# Nanobody swaps against a HEAT repeat protein

The target is a HEAT repeat domain-containing protein from Euryarchaeota, or possibly one domain of it: MKKKRSEMDEVTLILWDLKCDDWTVRQNAVSRIGRITDSAVLADLISRIHSEKWYVREMVAAGIRSITDSGLSEPLKAGLTATDACIRNACARALGIMRCRTAEDLLKRAAEDPDSRVSRTARTSLELIHNGGPR

The starting binder is a nanobody of 119 residues: QVQLQESGGGLVQAGGSLRLSCAASGSISDFAIMGWYRQAPGKLRELVAAIFDSGAADYADSVKGRFTISRDNAKNTVYLQMNSLKAEDTAVYYCNAWSVIRGIGSNYWGQGTQVTVSS

Computed backbone of the complex, before any changes:
Amino acid sequence: MKKKRSEMDEVTLILWDLKCDDWTVRQNAVSRIGRITDSAVLADLISRIHSEKWYVREMVAAGIRSITDSGLSEPLKAGLTATDACIRNACARALGIMRCRTAEDLLKRAAEDPDSRVSRTARTSLELIHNGGPR
Amino acid sequence: QVQLQESGGGLVQAGGSLRLSCAASGSISDFAIMGWYRQAPGKLRELVAAIFDSGAADYADSVKGRFTISRDNAKNTVYLQMNSLKAEDTAVYYCNAWSVIRGIGSNYWGQGTQVTVSS
Repeated sequence: MKKKRSEMDEVTLILWDLKCDDWTVRQNAVSRIGRITDSAVLADLISRIHSEKWYVREMVAAGIRSITDSGLSEPLKAGLTATDACIRNACARALGIMRCRTAEDLLKRAAEDPDSRVSRTARTSLELIHNGGPR
Repeated sequence: QVQLQESGGGLVQAGGSLRLSCAASGSISDFAIMGWYRQAPGKLRELVAAIFDSGAADYADSVKGRFTISRDNAKNTVYLQMNSLKAEDTAVYYCNAWSVIRGIGSNYWGQGTQVTVSS
């Protein structure tokens, strides 16, 4: 028998909803990713995404790149070495938008990423970190 | 904040083709997904095609093989190439753009463009 929705952990529920035929349900799940406040939940999501189908990975990346909570910087830094380029790209973008200075060395490595989108995003995020501070 | 401007609708005979365009302008330019929906009189609005900023696309079963969605991220413009048009494709077509900012998803809609397929 299929596992009931009420018995799923948060990451499993997000991934389940992203596979729904209903586009609104998928969109709501992406928004929930952007509102994650627990570092362990985000780390778990990133660790589990590689086994998912391409469209699930793209939708997770869309949610991750909308994160601005600096309390999530550690799982985002770990995501800079994820297998999937869309995940690396989303993490690099989020770290730049939140001006995470402690990610600078990791973003310098990401600026040499073999995926050209990731390398461009990492360079932009480094510029934001250096030039977007308080004036 | 965001304005979506559709163009390319009109009257066409069955078997013909149309190309729809939709340009987004305003303060938001980073859309995770752009797409097209349609609504025939007395029916619910339905998804036709959606495309991610990566270029990856998804289609309604009724249009697969006949319609192609594409986007130009530099111009914030999405296109729908509609081939082998059928009477059943007659509807108002709406451009949609979806942004996610700080975990808040927002849908933006155009005013719609009429597509009429005559036999």

The site is almost entirely helical. It includes the target's aromatic W23, W54 and Y55, nonpolar V30 and M59, polar Q27, S31 and S66, acidic E58, and several arginines, among them R26, R35, R65 and R93. The nanobody meets it with its framework and its three variable loops, CDR1, CDR2 and CDR3. Numbering runs sequentially along each chain and follows no antibody scheme.

Every structure and binding effect described here is computed, not measured. Each step makes one swap in the running best, initially the starting binder.

## Step 1: S to D at position 54

With S to D at position 54, in CDR2, predicted binding is much weaker. The binder's serine hydrogen-bonds to the target's E58, whereas the aspartate variant has no reliable modelled pose. A likely reason is that a hydrogen-bond donor gives way to a negative charge beside another negative charge. Serine stays.

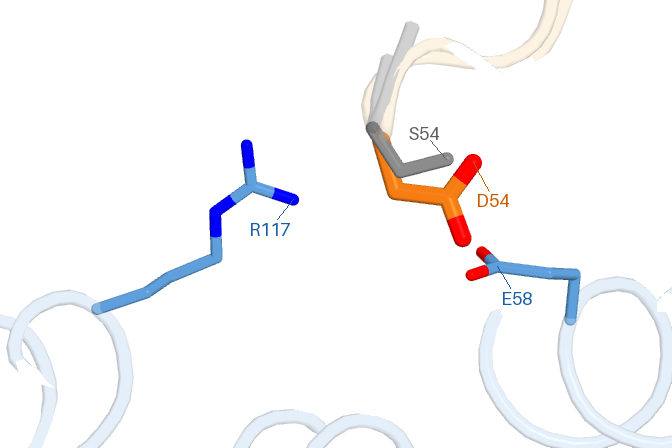
S to D at position 54, laid onto the earlier pose near the target's E58 and R117, with the old side chain gray, the new one orange and target residues blue. The close-ups each come from a single predicted structure, whose polar contacts are dashed; the description keeps to bonds found in a majority of the models.

## Step 2: G to D at position 105

Swapping G to D at position 105, in CDR3, is predicted to impair binding. The glycine's backbone hydrogen-bonds to the target's S31. Aspartate rests against S31 but loses that bond, perhaps because a side chain hinders the backbone's close approach. The swap is dropped.

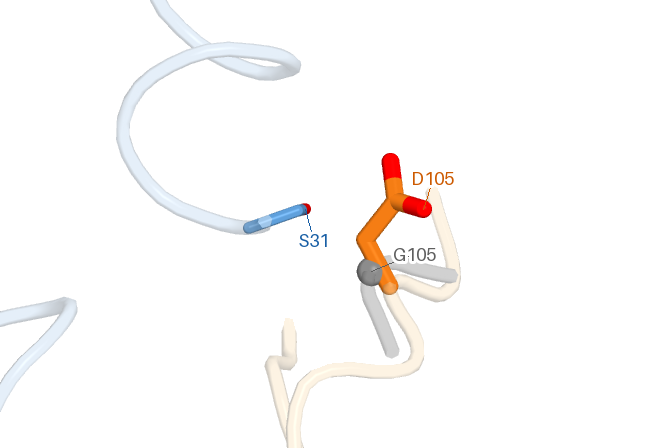
G to D at position 105, with the target's S31.

## Step 3: D to Y at position 58

The design with D to Y at position 58, in CDR2, scores above the running best. Aspartate forms a salt bridge with the target's R26, while tyrosine lies against the target's W54 and Y55. Elsewhere, the binder's I33 loses contact with the target's W23. Covering aromatic surface appears to be worth more here than the charge pair, which water can compete for. This becomes the running best.

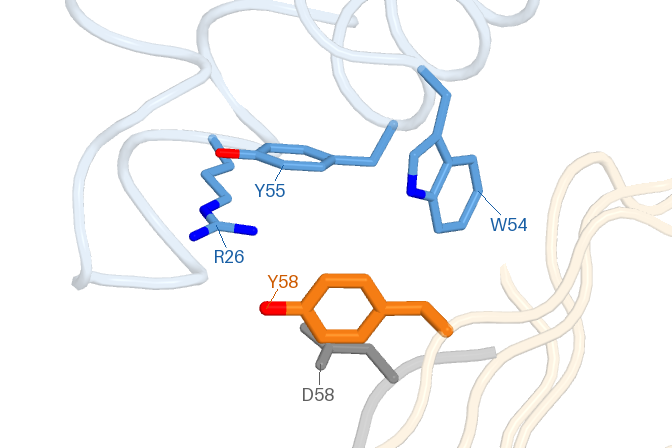
D to Y at position 58, with the target's R26, W54 and Y55.

## Step 4: F to M at position 52

F to M at position 52, also in CDR2, makes predicted binding far weaker. The phenylalanine touches the target's W54, E58 and M59, but methionine keeps only E58. Both side chains are hydrophobic, so shape probably matters: a flexible chain cannot cover what a broad, rigid ring does. Phenylalanine is kept.

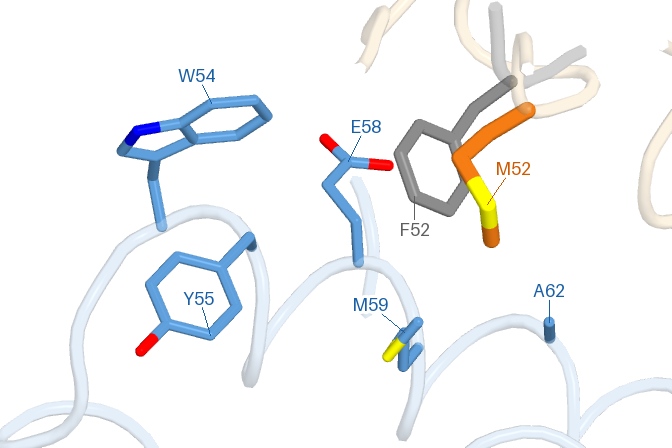
F to M at position 52, with the target's W54, Y55, E58, M59 and A62.

## Step 5: W to N at position 98

After W to N at position 98, in CDR3, the design scores below the running best. Tryptophan sits against the target's Q27 and V30, whereas the smaller asparagine only grazes V30 and S31.

Other contacts shift too. The binder's A32 and I33 reach the target's A62, and the binder's N96 hydrogen-bonds to Q27. However, the binder's D30 loses its salt bridges to R65 and R93, and its R102 loses a backbone bond to S66. The large ring may help seat the whole interface, and it stays.

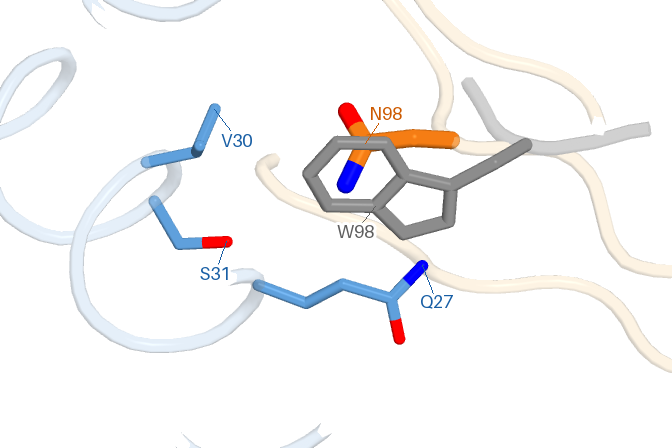
W to N at position 98, with the target's Q27, V30 and S31.

## Step 6: D to Q at position 53

Changing D to Q at position 53, in CDR2, leaves predicted binding about the same. A salt bridge to the target's R65 becomes a hydrogen bond, and the binder's G103 loses its backbone bond to the target's S66. The aspartate also lies near the target's E58 in the starting model, so removing its charge may relieve repulsion as well as cost attraction. The running best keeps aspartate.

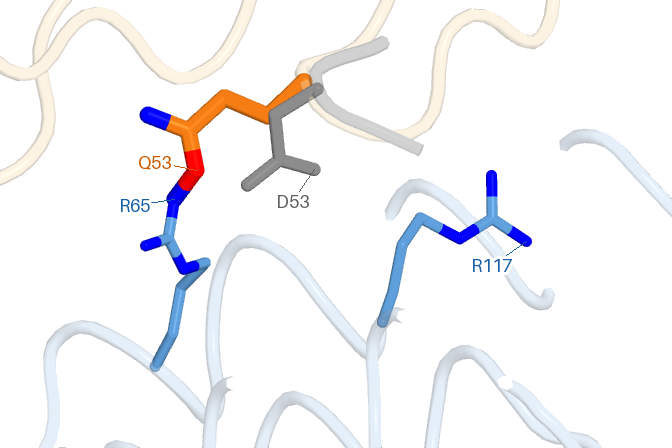
D to Q at position 53, with the target's R65 and R117.

## Step 7: F to Q at position 31

F to Q at position 31, in CDR1, is predicted to improve binding. Phenylalanine hardly reaches the target's R65. Glutamine lies along both R65 and R93 and hydrogen-bonds to each, with a backbone bond to R65 as well. The binder's V100 gains contact with the target's V30, while the binder's D30 loses its salt bridge to R65 and its A56 leaves E58. Fuller engagement of the arginines plausibly outweighs these losses. The swap is carried forward.

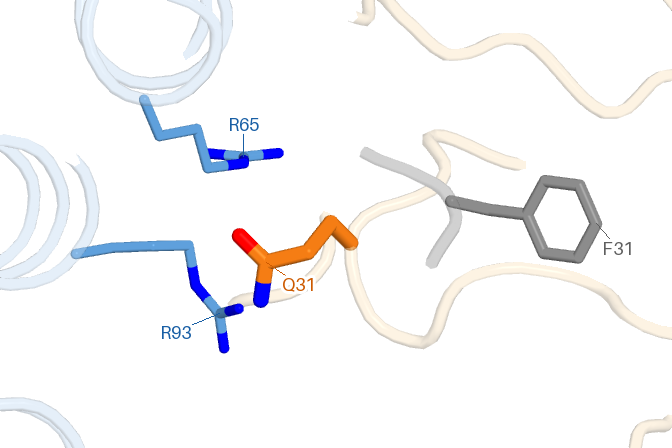
F to Q at position 31, with the target's R65 and R93.

## Step 8: Y to R at position 58

Predicted binding is much weaker with Y to R at position 58. In the running best, this tyrosine touches the target's W23, W54 and Y55 and hydrogen-bonds to R26. The arginine variant cannot be placed with confidence. It presumably gives up the ring packing and brings a positive charge toward R26, where aspartate and tyrosine each offer a partner. Tyrosine remains.

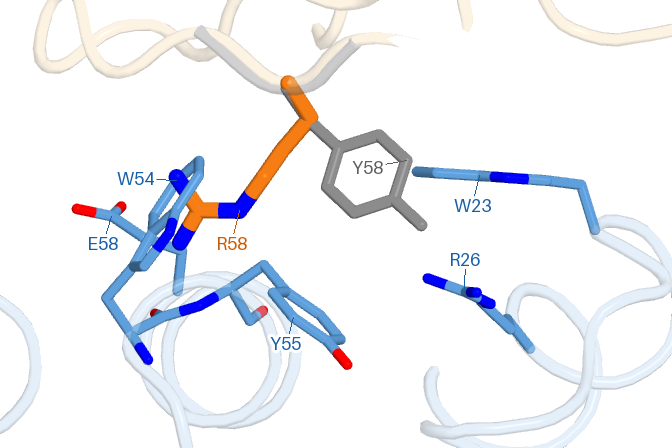
Y to R at position 58, laid onto the earlier pose, with the target's W23, R26, W54, Y55 and E58.

## Step 9: G to E at position 105

The variant with G to E at position 105 scores far below the running best. Glycine by now only brushes the target's S31, and so does glutamate. The losses lie nearby in CDR3: the binder's V100 leaves the target's V30, G103 loses its backbone bond to R35, and N107 its hydrogen bond to Q27. Together with step 2, this suggests the loop accommodates an acidic side chain poorly, though bulk and charge cannot be separated. Glycine stays.

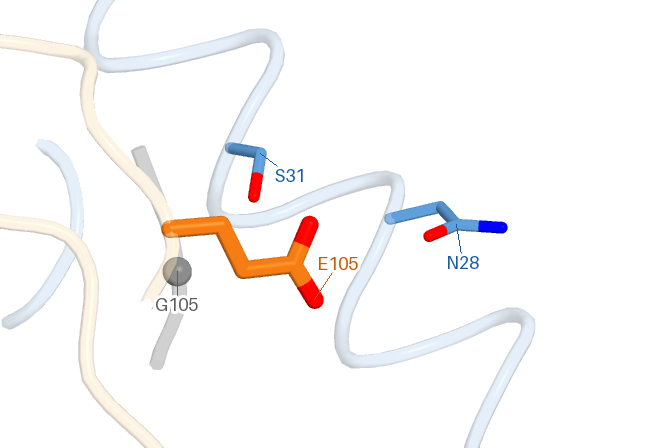
G to E at position 105, with the target's N28 and S31.

## Step 10: N to R at position 107

N to R at position 107, in CDR3, is predicted to impair binding severely. Asparagine hydrogen-bonds to the target's Q27, and the arginine variant yields no trustworthy pose. A long, charged side chain may not fit where a short amide does. The swap is discarded.

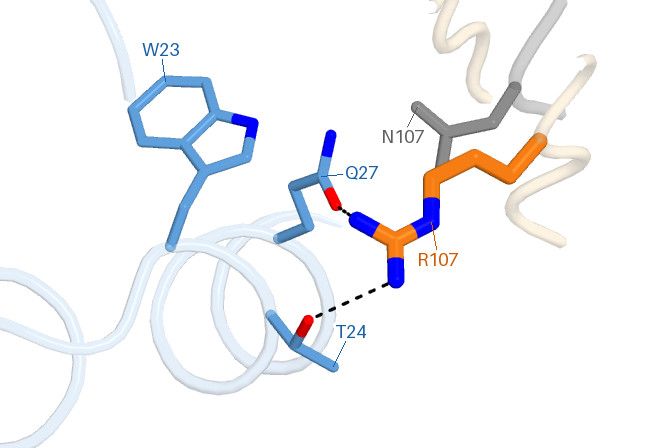
N to R at position 107, with the target's W23, T24 and Q27.

## Step 11: I to V at position 104

With I to V at position 104, in CDR3, the design scores about level with the running best. Either residue makes only glancing contact with the target's S31, so trimming one carbon probably removes little from the interface. Isoleucine is retained.

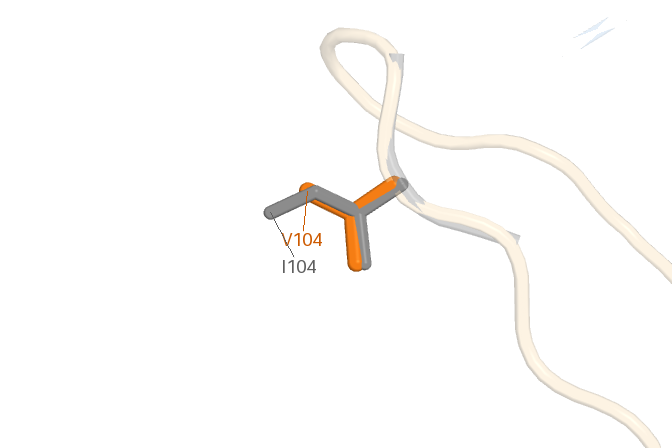
I to V at position 104, with no target residue close enough to be drawn.

## Step 12: G to R at position 103

Swapping G to R at position 103, in CDR3, gives far weaker predicted binding. The glycine's backbone hydrogen-bonds to the target's R35 and S66. Arginine instead presses against the target's G34 and R35, without those bonds. The binder's R102 also loses its backbone bond to S66, and its V100 leaves the target's V30. A bulky side chain seems to displace the loop, so glycine is kept.

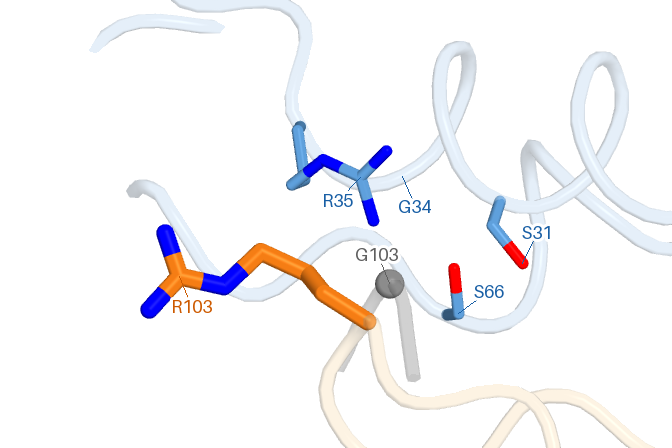
G to R at position 103, with the target's S31, G34, R35 and S66.

## Step 13: G to H at position 103

G to H at position 103 scores far below the running best. Like arginine, histidine trades the backbone bonds for contact with the target's G34 and R35, with the same losses at the binder's V100 and R102. Because histidine is mostly uncharged, the shared cause is more likely bulk, or the loss of glycine's backbone freedom, than charge. Glycine again stays.

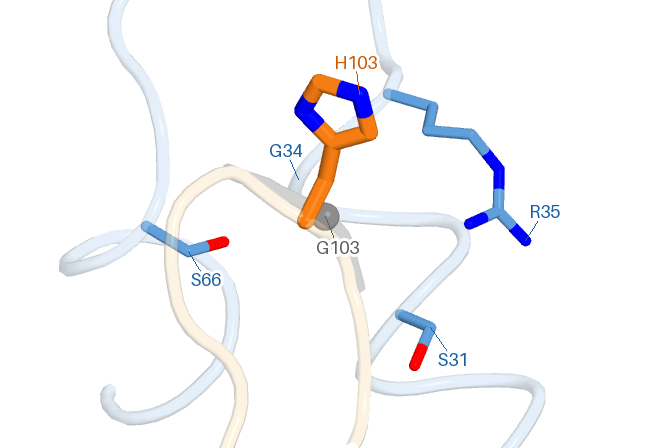
G to H at position 103, with the target's S31, G34, R35 and S66.

## Step 14: W to N at position 98

W to N at position 98, now in the design carrying Q31 and Y58, is predicted to impair binding greatly. Tryptophan's packing against the target's Q27 and V30 is given up, and this time no dependable pose emerges. The direction matches step 5, supporting a role for the ring, but the contacts do not explain the larger drop. Tryptophan remains.

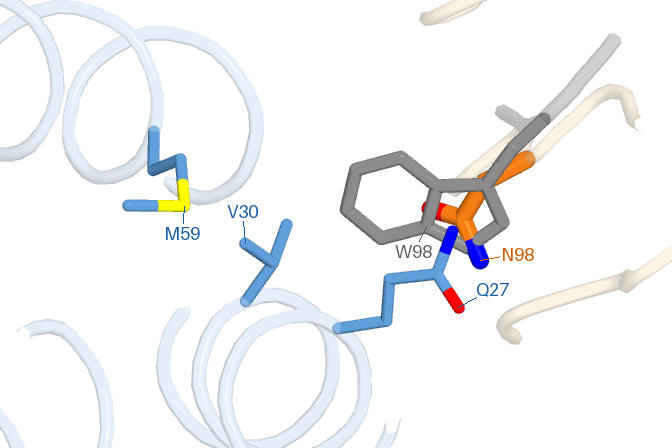
W to N at position 98, with the target's Q27, V30 and M59.

## Step 15: Q to W at position 31

With Q to W at position 31, predicted binding is stronger. Tryptophan gives up glutamine's side-chain hydrogen bonds to the target's R65 and R93, but keeps the backbone bond to R65, lies against both arginines and reaches N89. The binder's V100 loses contact with the target's V30.

Aromatic rings pair well with arginine's flat, charged end, yet phenylalanine hardly made contact here. What seems to count is how fully the residue engages this patch. The swap is kept.

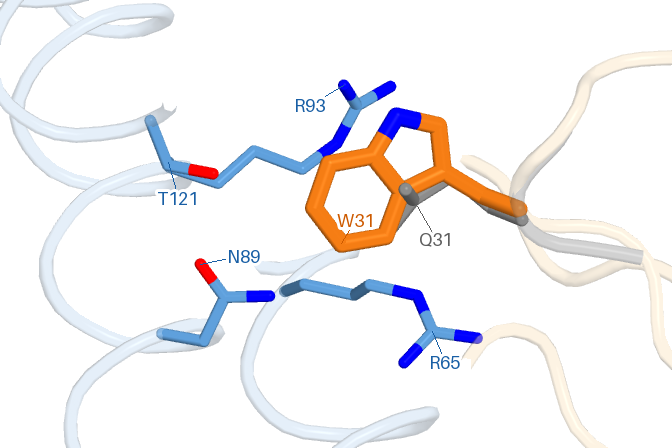
Q to W at position 31, with the target's R65, N89, R93 and T121.

## The resulting design

The best design overall is: QVQLQESGGGLVQAGGSLRLSCAASGSISDWAIMGWYRQAPGKLRELVAAIFDSGAAYYADSVKGRFTISRDNAKNTVYLQMNSLKAEDTAVYYCNAWSVIRGIGSNYWGQGTQVTVSS

It differs from the start by F to W at position 31 and D to Y at position 58. Its predicted binding is much stronger, and its interface is modelled with confidence.

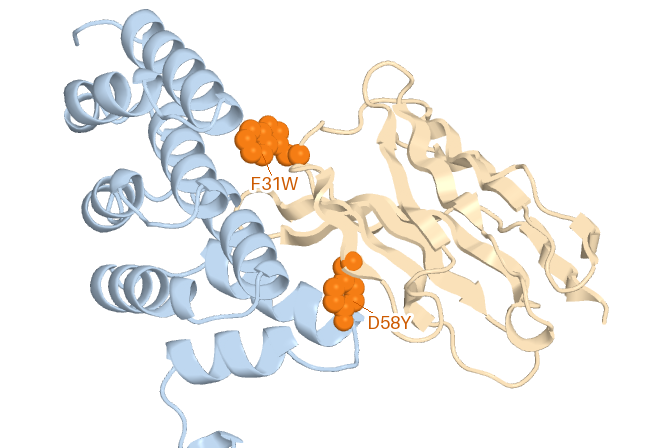
The whole final complex, with the target pale blue, the binder pale orange and the side chains that differ from the start as orange spheres.

## What this target wants from a binder

The predictions favor broad rings at four binder positions: W31 against the target's R65, N89 and R93; F52 over W54, E58 and M59; Y58 among W23, W54 and Y55, hydrogen-bonded to R26; and W98 on Q27, V30 and M59. The framework's Y37 and L47, along with CDR2's A50, also touch the target's W23, though none was varied.

Around these, the predictions favor compact polar partners, with the binder's S54 facing the target's E58 and its N107 facing Q27. They also favor glycine at 103, whose backbone bonds to R35 and S66, and at 105. Position 53 tolerates D or Q, and 104 tolerates I or V.

They argue against aspartate at 54, acidic residues at 105, arginine at 58 or 107, bulky residues at 103, and replacing the rings at 52 and 98 with slimmer side chains.